Mutating a minibinder against a Bradyrhizobium MPN family protein

The target was a Mov34/MPN/PAD-1 family protein from Bradyrhizobium, possibly a single domain of it. The site combined an arginine-bearing helix with neighbouring loops and strands, and the binder was a helical protein of 90 residues. All structures and binding effects described here were predicted by computation, not measured in a laboratory.

Target sequence: MINCPVSMIDETLTFLRAAGERNSECVVLWLGRPRPEGADIVEAYLPHQIARADRFQIPPEGMDMLRTKLRSGRLMVAAQVHSHPQEAFHSKADDAWAIVRHERALSLVVPRFARDTSLANFVEQTKVFRFSDRATWDEVPRAQVVQECLRIL

Starting binder: RYIDLDKLTDEEFDLLFLISVFGGLDKESFKFFYYYIKYFLKKMSDDALESFNEEERKAFRKLLKALEDNDDDLEEFFKLFKEFLRELRR

Backbone model:
Amino acid sequence: MINCPVSMIDETLTFLRAAGERNSECVVLWLGRPRPEGADIVEAYLPHQIARADRFQIPPEGMDMLRTKLRSGRLMVAAQVHSHPQEAFHSKADDAWAIVRHERALSLVVPRFARDTSLANFVEQTKVFRFSDRATWDEVPRAQVVQECLRIL
Amino acid sequence: RYIDLDKLTDEEFDLLFLISVFGGLDKESFKFFYYYIKYFLKKMSDDALESFNEEERKAFRKLLKALEDNDDDLEEFFKLFKEFLRELRR
């Protein structure tokens, strides 16, 4: 379970929409403090990235900037949130270029460049995937997202 | 599992980063990050080995030796990298 303040969702959607205005996917990382049963999100971080209409990539220099950010603040990446131009799903490209691959890491996909996504419908529009002990991204059924994955504060 | 990030040394933190970010890469993605992973591992000193158990140290030394001996043998390096990460997750 990750605890995510409303402000982090608002900031995330602002980033995703801005990139969508340029016809570009975007990834935002939810940085947080670990808890026994999850994490408390403290920052919606926009990493240095190369992004296009159908993909995003964090290059090596972006990874090193992320490492430095995490180490200085003693933070972890609890989740990644990225946009698609159309439907929310986890593509083979998303599997290959996912940022985090630790147990229970979350990958959230927001459809249509977040154009119709708000705080009120965030859970309904967003597809949530959890990284398994078999190294696969398993979709979390919507009914279980609020119960097991995401608590919006 | 709970990890107190404040108790980690810088080397331990970097190792956790390596595992969490690069641990699940397939071979094609690994090629993209190959030189960064190589450079990152070389920055890890032998002092980081003091926090490893014997099996982890053995796997890590194999990986470092492959970096020194076979700089362009990506296939062998990827294999050893995955073996090292498997030891750390035990």

Variant 1. F32I replaced a second-helix phenylalanine that rested on target Trp97. Predicted binding after F32I was about the same, so the starting design remained the running best. Isoleucine touched target Ala96 and Trp97, suggesting that another hydrophobic side chain could serve here.

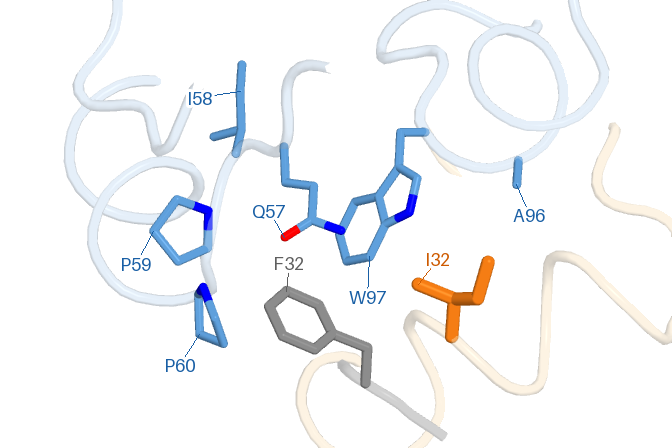
F32I near target Ala96 and Trp97, with the old side chain gray, the new one orange and target residues blue. In every panel, a dashed line is a polar contact in that particular model; the text follows the consensus of the predictions, so the two can differ.

Variant 2. D14W changed an aspartate salt-bridged to target Arg67 and Arg71, and F40K a phenylalanine lying against Arg67. The thing to know about this pair is that it weakened the predicted interaction. Tryptophan leaned on Arg67 and lysine paired with target Asp64, which probably did not repay the lost salt bridges and aromatic contact.

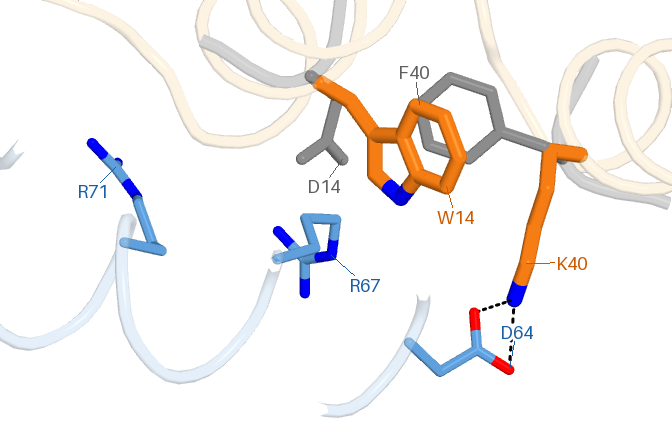
D14W and F40K with target Asp64, Arg67 and Arg71.

Variant 3. F17Q altered a first-helix ring that lay against target Leu66, Arg67 and Leu70. Predicted affinity after F17Q stood below that of the running best. Glutamine hydrogen-bonded to the backbone of target Leu75 but kept only Leu70 of the original partners, so this patch seemed to prefer a broad nonpolar surface.

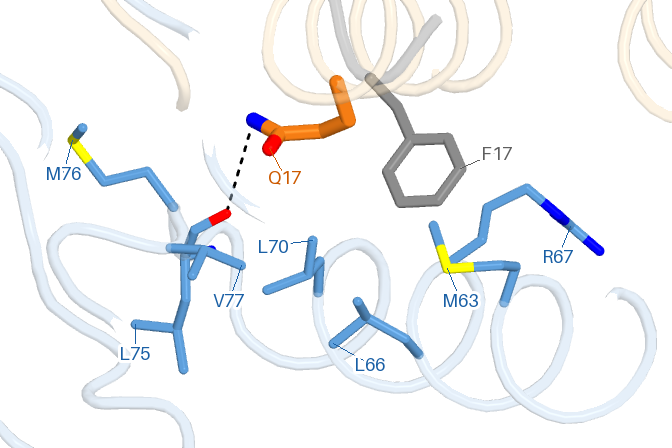
F17Q with target Leu66, Arg67, Leu70 and Leu75.

Variant 4. F33Y added a hydroxyl to a ring contacting target Pro60, Met63 and Trp97. With F33Y, predicted binding improved, and this became the running best. Tyrosine kept those contacts, reached target Ile58 and hydrogen-bonded to its backbone. The likely benefit was a polar bond gained without sacrificing packing.

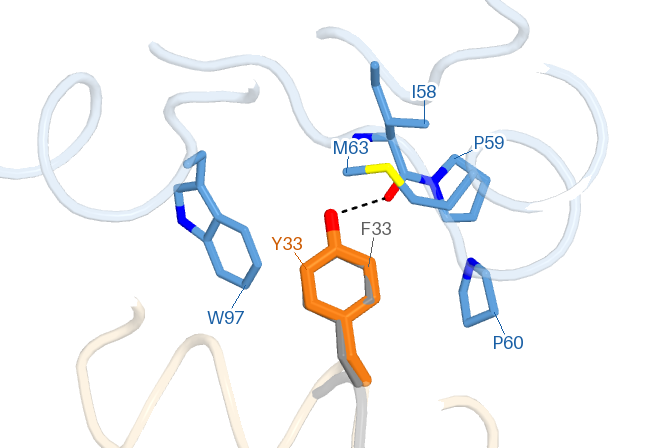
F33Y with target Ile58, Pro60, Met63 and Trp97.

Variant 5. F17L shrank the ring on target Leu66, Arg67 and Leu70, while Y36K replaced a tyrosine that touched target Pro60 and hydrogen-bonded to Asp64. The pair seemed to hurt predicted binding severely. The model could not place the binder reliably, so no new contacts could be read.

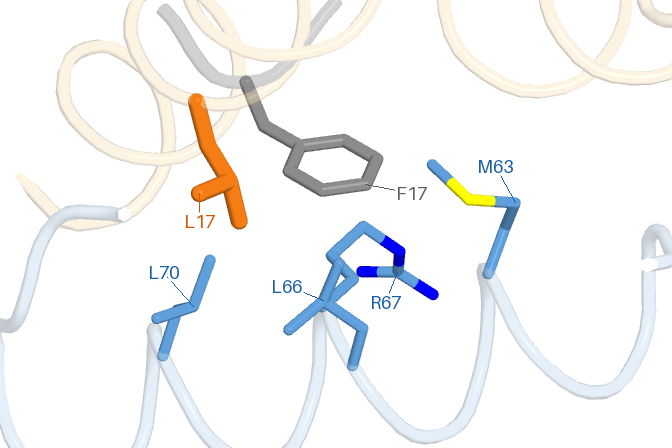
F17L with target Met63, Leu66, Arg67 and Leu70.

Variant 6. D10S removed an aspartate that touched target Arg71 and salt-bridged to Arg74, and Y36D replaced the tyrosine on target Pro60 and Asp64. This mutant was expected to bind far less avidly than the running best. Both new residues only grazed the target, and the binder's Phe32 lost its contacts with target Pro59 and Pro60. A carboxylate near Asp64 may also have been repelled.

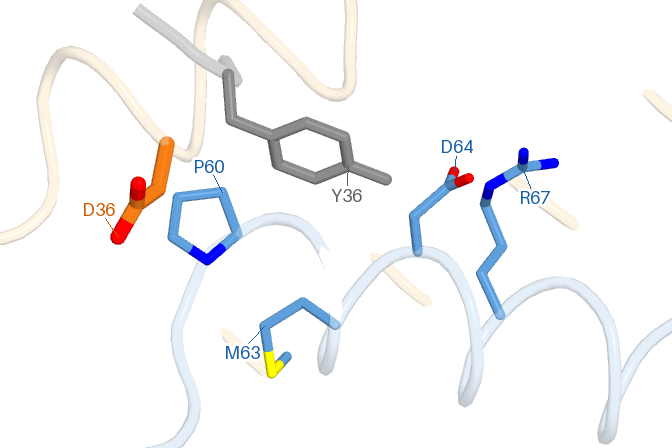
Y36D with target Pro60, Met63, Asp64 and Arg67.

Variant 7. D10Y changed the same aspartate beside target Arg71 and Arg74, and D26I a loop residue that skimmed target Ala96. Predicted binding afterwards was essentially unchanged, and neither mutation was kept. Tyrosine lay against Arg71 and isoleucine against Ala96. The lost salt bridge was apparently dispensable or offset, hinting that Y36D had been the costlier half of variant 6.

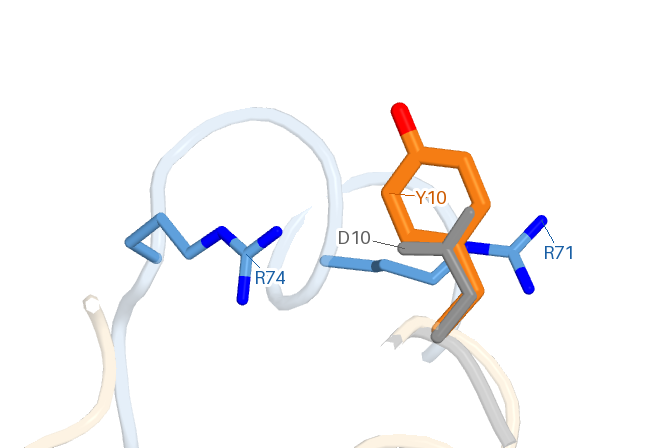
D10Y with target Arg71 and Arg74.

Variant 8. D6K reversed a charge paired with target Arg33, and F32Y modified the ring now resting on target Pro59, Pro60 and Trp97. These mutations left the predicted interaction much as it was, and were not adopted. Lysine lost the salt bridge while tyrosine preserved the ring's contacts. Either both mattered little or their effects cancelled.

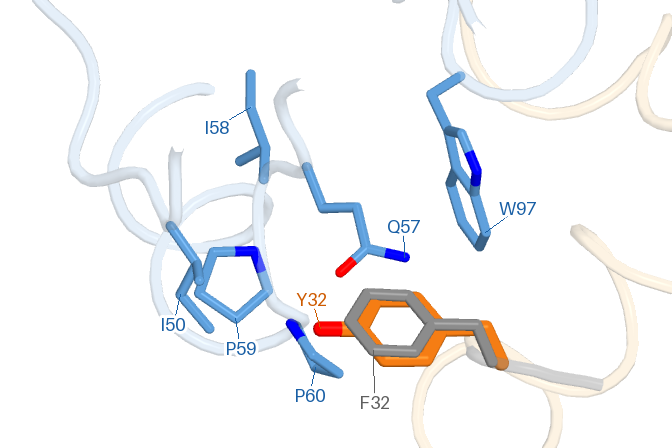
F32Y with target Pro59, Pro60 and Trp97.

Variant 9. L5F enlarged a loop leucine nestled against target Pro34, Arg74 and Leu75, and F22H replaced a ring touching target Met63. Predicted affinity stood far below that of the running best. Phenylalanine added target Met76, while histidine all but left Met63. Crowding at position 5 or lost hydrophobic packing at 22 could have been responsible.

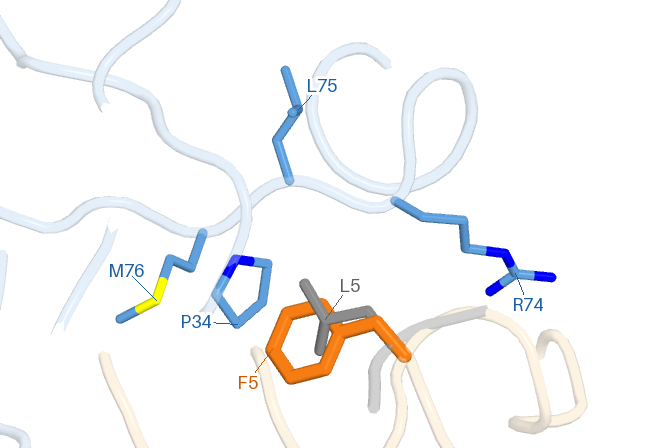
L5F with target Pro34, Arg74, Leu75 and Met76.

Variant 10. F13W enlarged the ring on target Leu70, Arg71 and Arg74, and E28V changed a glutamate that scarcely reached target Trp97. With these mutations, predicted binding weakened. Tryptophan added target Leu75 and valine stayed marginal, but the binder's Tyr33 lost target Pro60. The extra bulk may have shifted the binder.

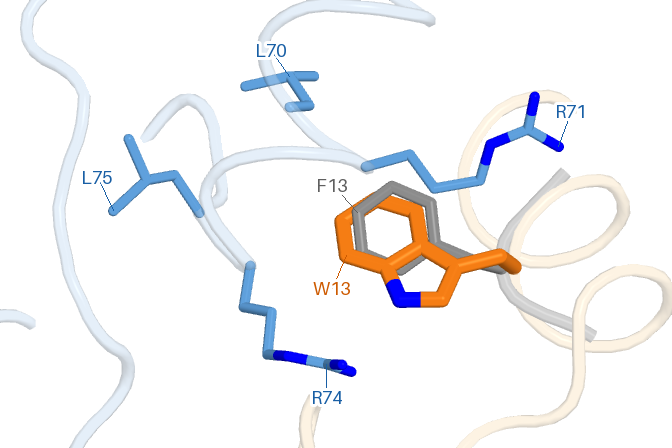
F13W with target Leu70, Arg71, Arg74 and Leu75.

Variant 11. L16Y changed a leucine with no lasting target contact, and S29P a serine that touched target Trp97 and hydrogen-bonded to the Ala96 backbone. Together they seemed to help predicted binding, and both entered the running best. Tyrosine brushed target Met76, while proline sat against Ala96 and Trp97. Proline can suit a helix's first turn and stack on aromatic rings, though its contribution was not isolated.

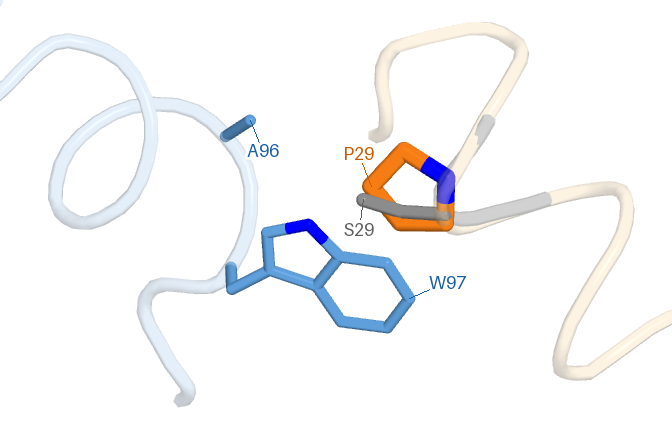
S29P with target Ala96 and Trp97.

Variant 12. F32Y returned to the ring on target Pro59, Pro60 and Trp97, now alongside E56A, at a third-helix glutamate with no stable target contact. The mutant was expected to bind more avidly than the running best, and replaced it. Tyrosine kept the same partners and alanine gained none, so the contacts did not explain the improvement.

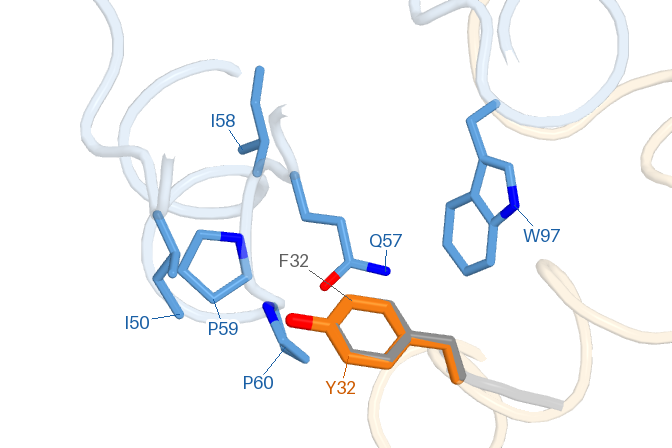
F32Y with target Gln57, Pro59, Pro60 and Trp97.

Variant 13. Y36P replaced the tyrosine on target Pro60 and Asp64, and F40D the ring on target Arg67. Predicted binding after these mutations was weaker. Proline kept only Pro60 and may have strained the helix. The new aspartate paired with Arg67, but the binder's Asp14 lost that same partner, so one salt bridge merely replaced another.

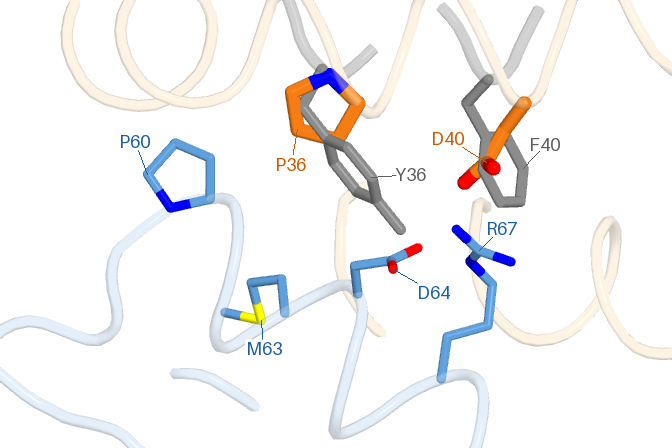
Y36P and F40D with target Pro60, Asp64 and Arg67.

Variant 14. L5E put a charge where leucine touched target Pro34, Arg74, Leu75 and Met76, and P29Y replaced the proline on target Ala96 and Trp97. The pair greatly weakened the predicted interaction. Tyrosine kept proline's partners, but glutamate held only Pro34, suggesting a poor match to this largely nonpolar patch.

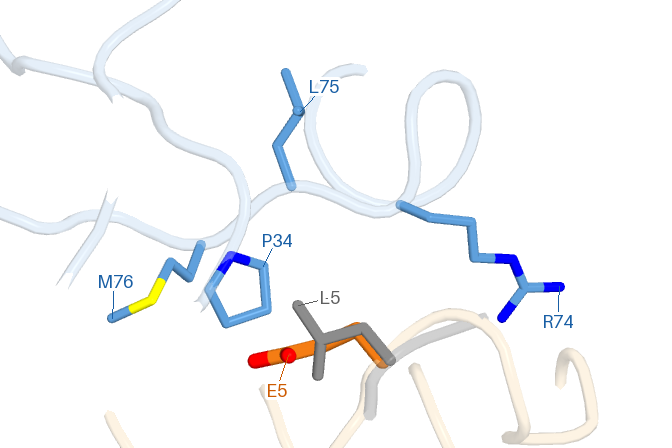
L5E with target Pro34, Arg74, Leu75 and Met76.

Variant 15. L5W enlarged that same leucine, and F17L shrank the ring on target Leu66, Arg67 and Leu70. Predicted affinity fell far below that of the running best. Tryptophan kept most of its predecessor's packing, with a backbone hydrogen bond to target Arg74. Leu17 lost Leu66, and the binder's Asp14 lost its Arg67 salt bridge. Both positions may need a close fit in size.

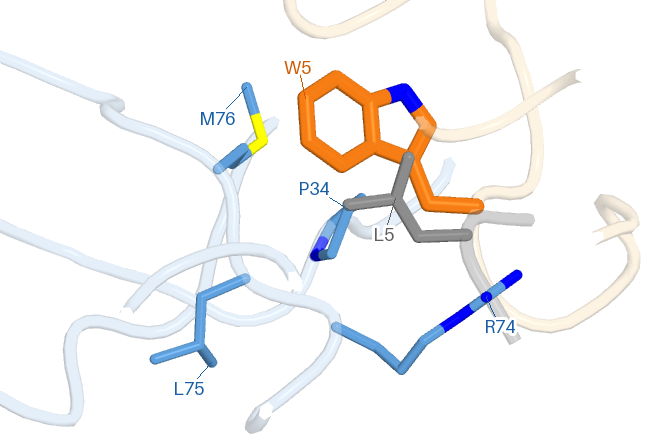
L5W with target Pro34, Arg74, Leu75 and Met76.

Variant 16. F13H changed the ring on target Leu70, Arg71 and Arg74, and G23Y a loop glycine that hardly reached target Arg101. With this pair, predicted binding improved, giving a new running best. Histidine kept the packing and hydrogen-bonded to the backbone of target Leu75, while the backbone of Tyr23 bonded to Arg101. Either bond could have helped.

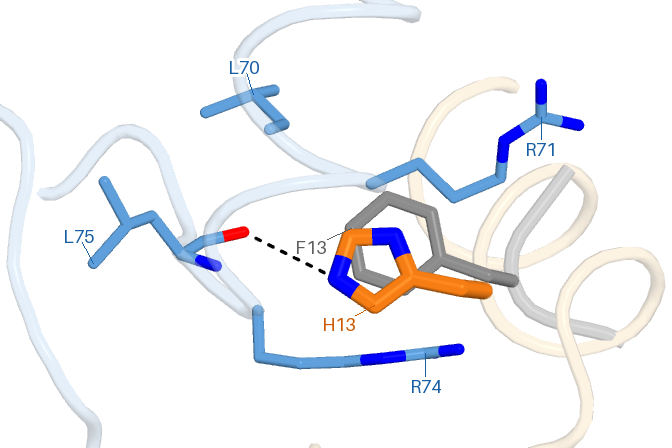
F13H with target Leu70, Arg71, Arg74 and Leu75.

Variant 17. S20T and Y23G changed residues whose backbones both hydrogen-bonded to target Arg101. The combination seemed to hurt predicted binding. Threonine kept its bond and touched target His102, but glycine lost its hold, perhaps because the loop became more flexible.

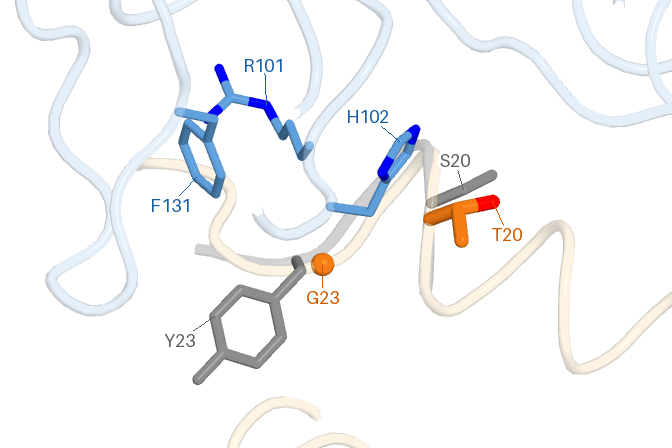
S20T and Y23G with target Arg101, His102 and Phe131.

Variant 18. Y23G again replaced the tyrosine bonded to target Arg101, this time with A66F, at a third-helix alanine off the interface. The mutant was expected to bind less avidly than the running best. Phenylalanine found no steady partner, and glycine again lost the bond. The repeated decline pointed to Tyr23 as useful, although it was never changed alone.

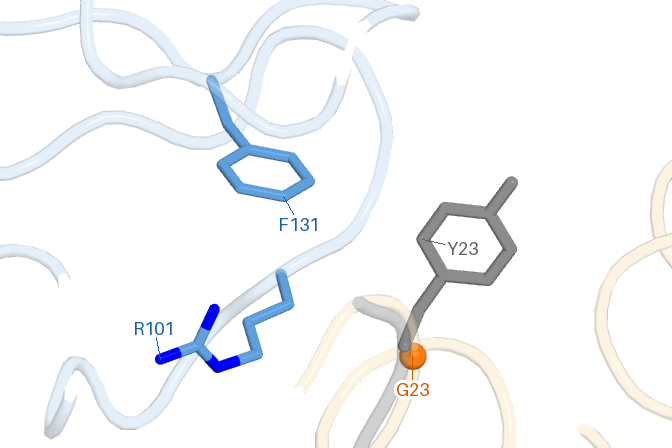
Y23G with target Arg101 and Phe131.

The best design overall was variant 16, carrying F13H, L16Y, G23Y, S29P, F32Y, F33Y and E56A. It was predicted to bind far better than the starting design, with a confidently modelled interface.

Final binder: RYIDLDKLTDEEHDLYFLISVFYGLDKEPFKYYYYYIKYFLKKMSDDALESFNEEARKAFRKLLKALEDNDDDLEEFFKLFKEFLRELRR

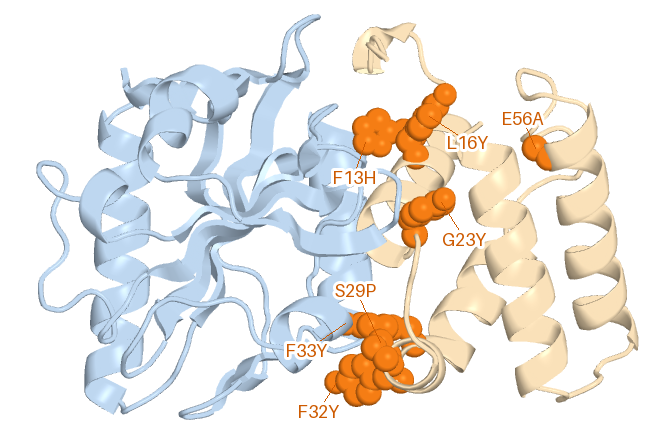
The final complex, with the target pale blue, the binder pale orange and side chains that differ from the start as orange spheres.

For this target, the predictions favored an aromatic-rich binder face that also made hydrogen bonds to the target's backbone. The clearest preferences were Phe17 on the patch around target Leu66 and Leu70, and Tyr33 reaching the target's Ile58 backbone. Paired mutations gave less certain support to the binder's Leu5 on target Pro34 and Leu75, His13 beside Leu75, Tyr23 by Arg101, Pro29 and Tyr32 on Trp97, and Tyr36 on Pro60 and Asp64. An acidic residue at binder position 14 appeared to suit target Arg67 and Arg71, whereas the charges at 6 and 10 seemed more negotiable.

The predictions argued against a polar or smaller side chain at binder position 17, extra bulk or charge at 5, tryptophan at 13, glycine at 23 in the final design, and giving up the ring at 36. New salt bridges did not rescue variants that surrendered established packing.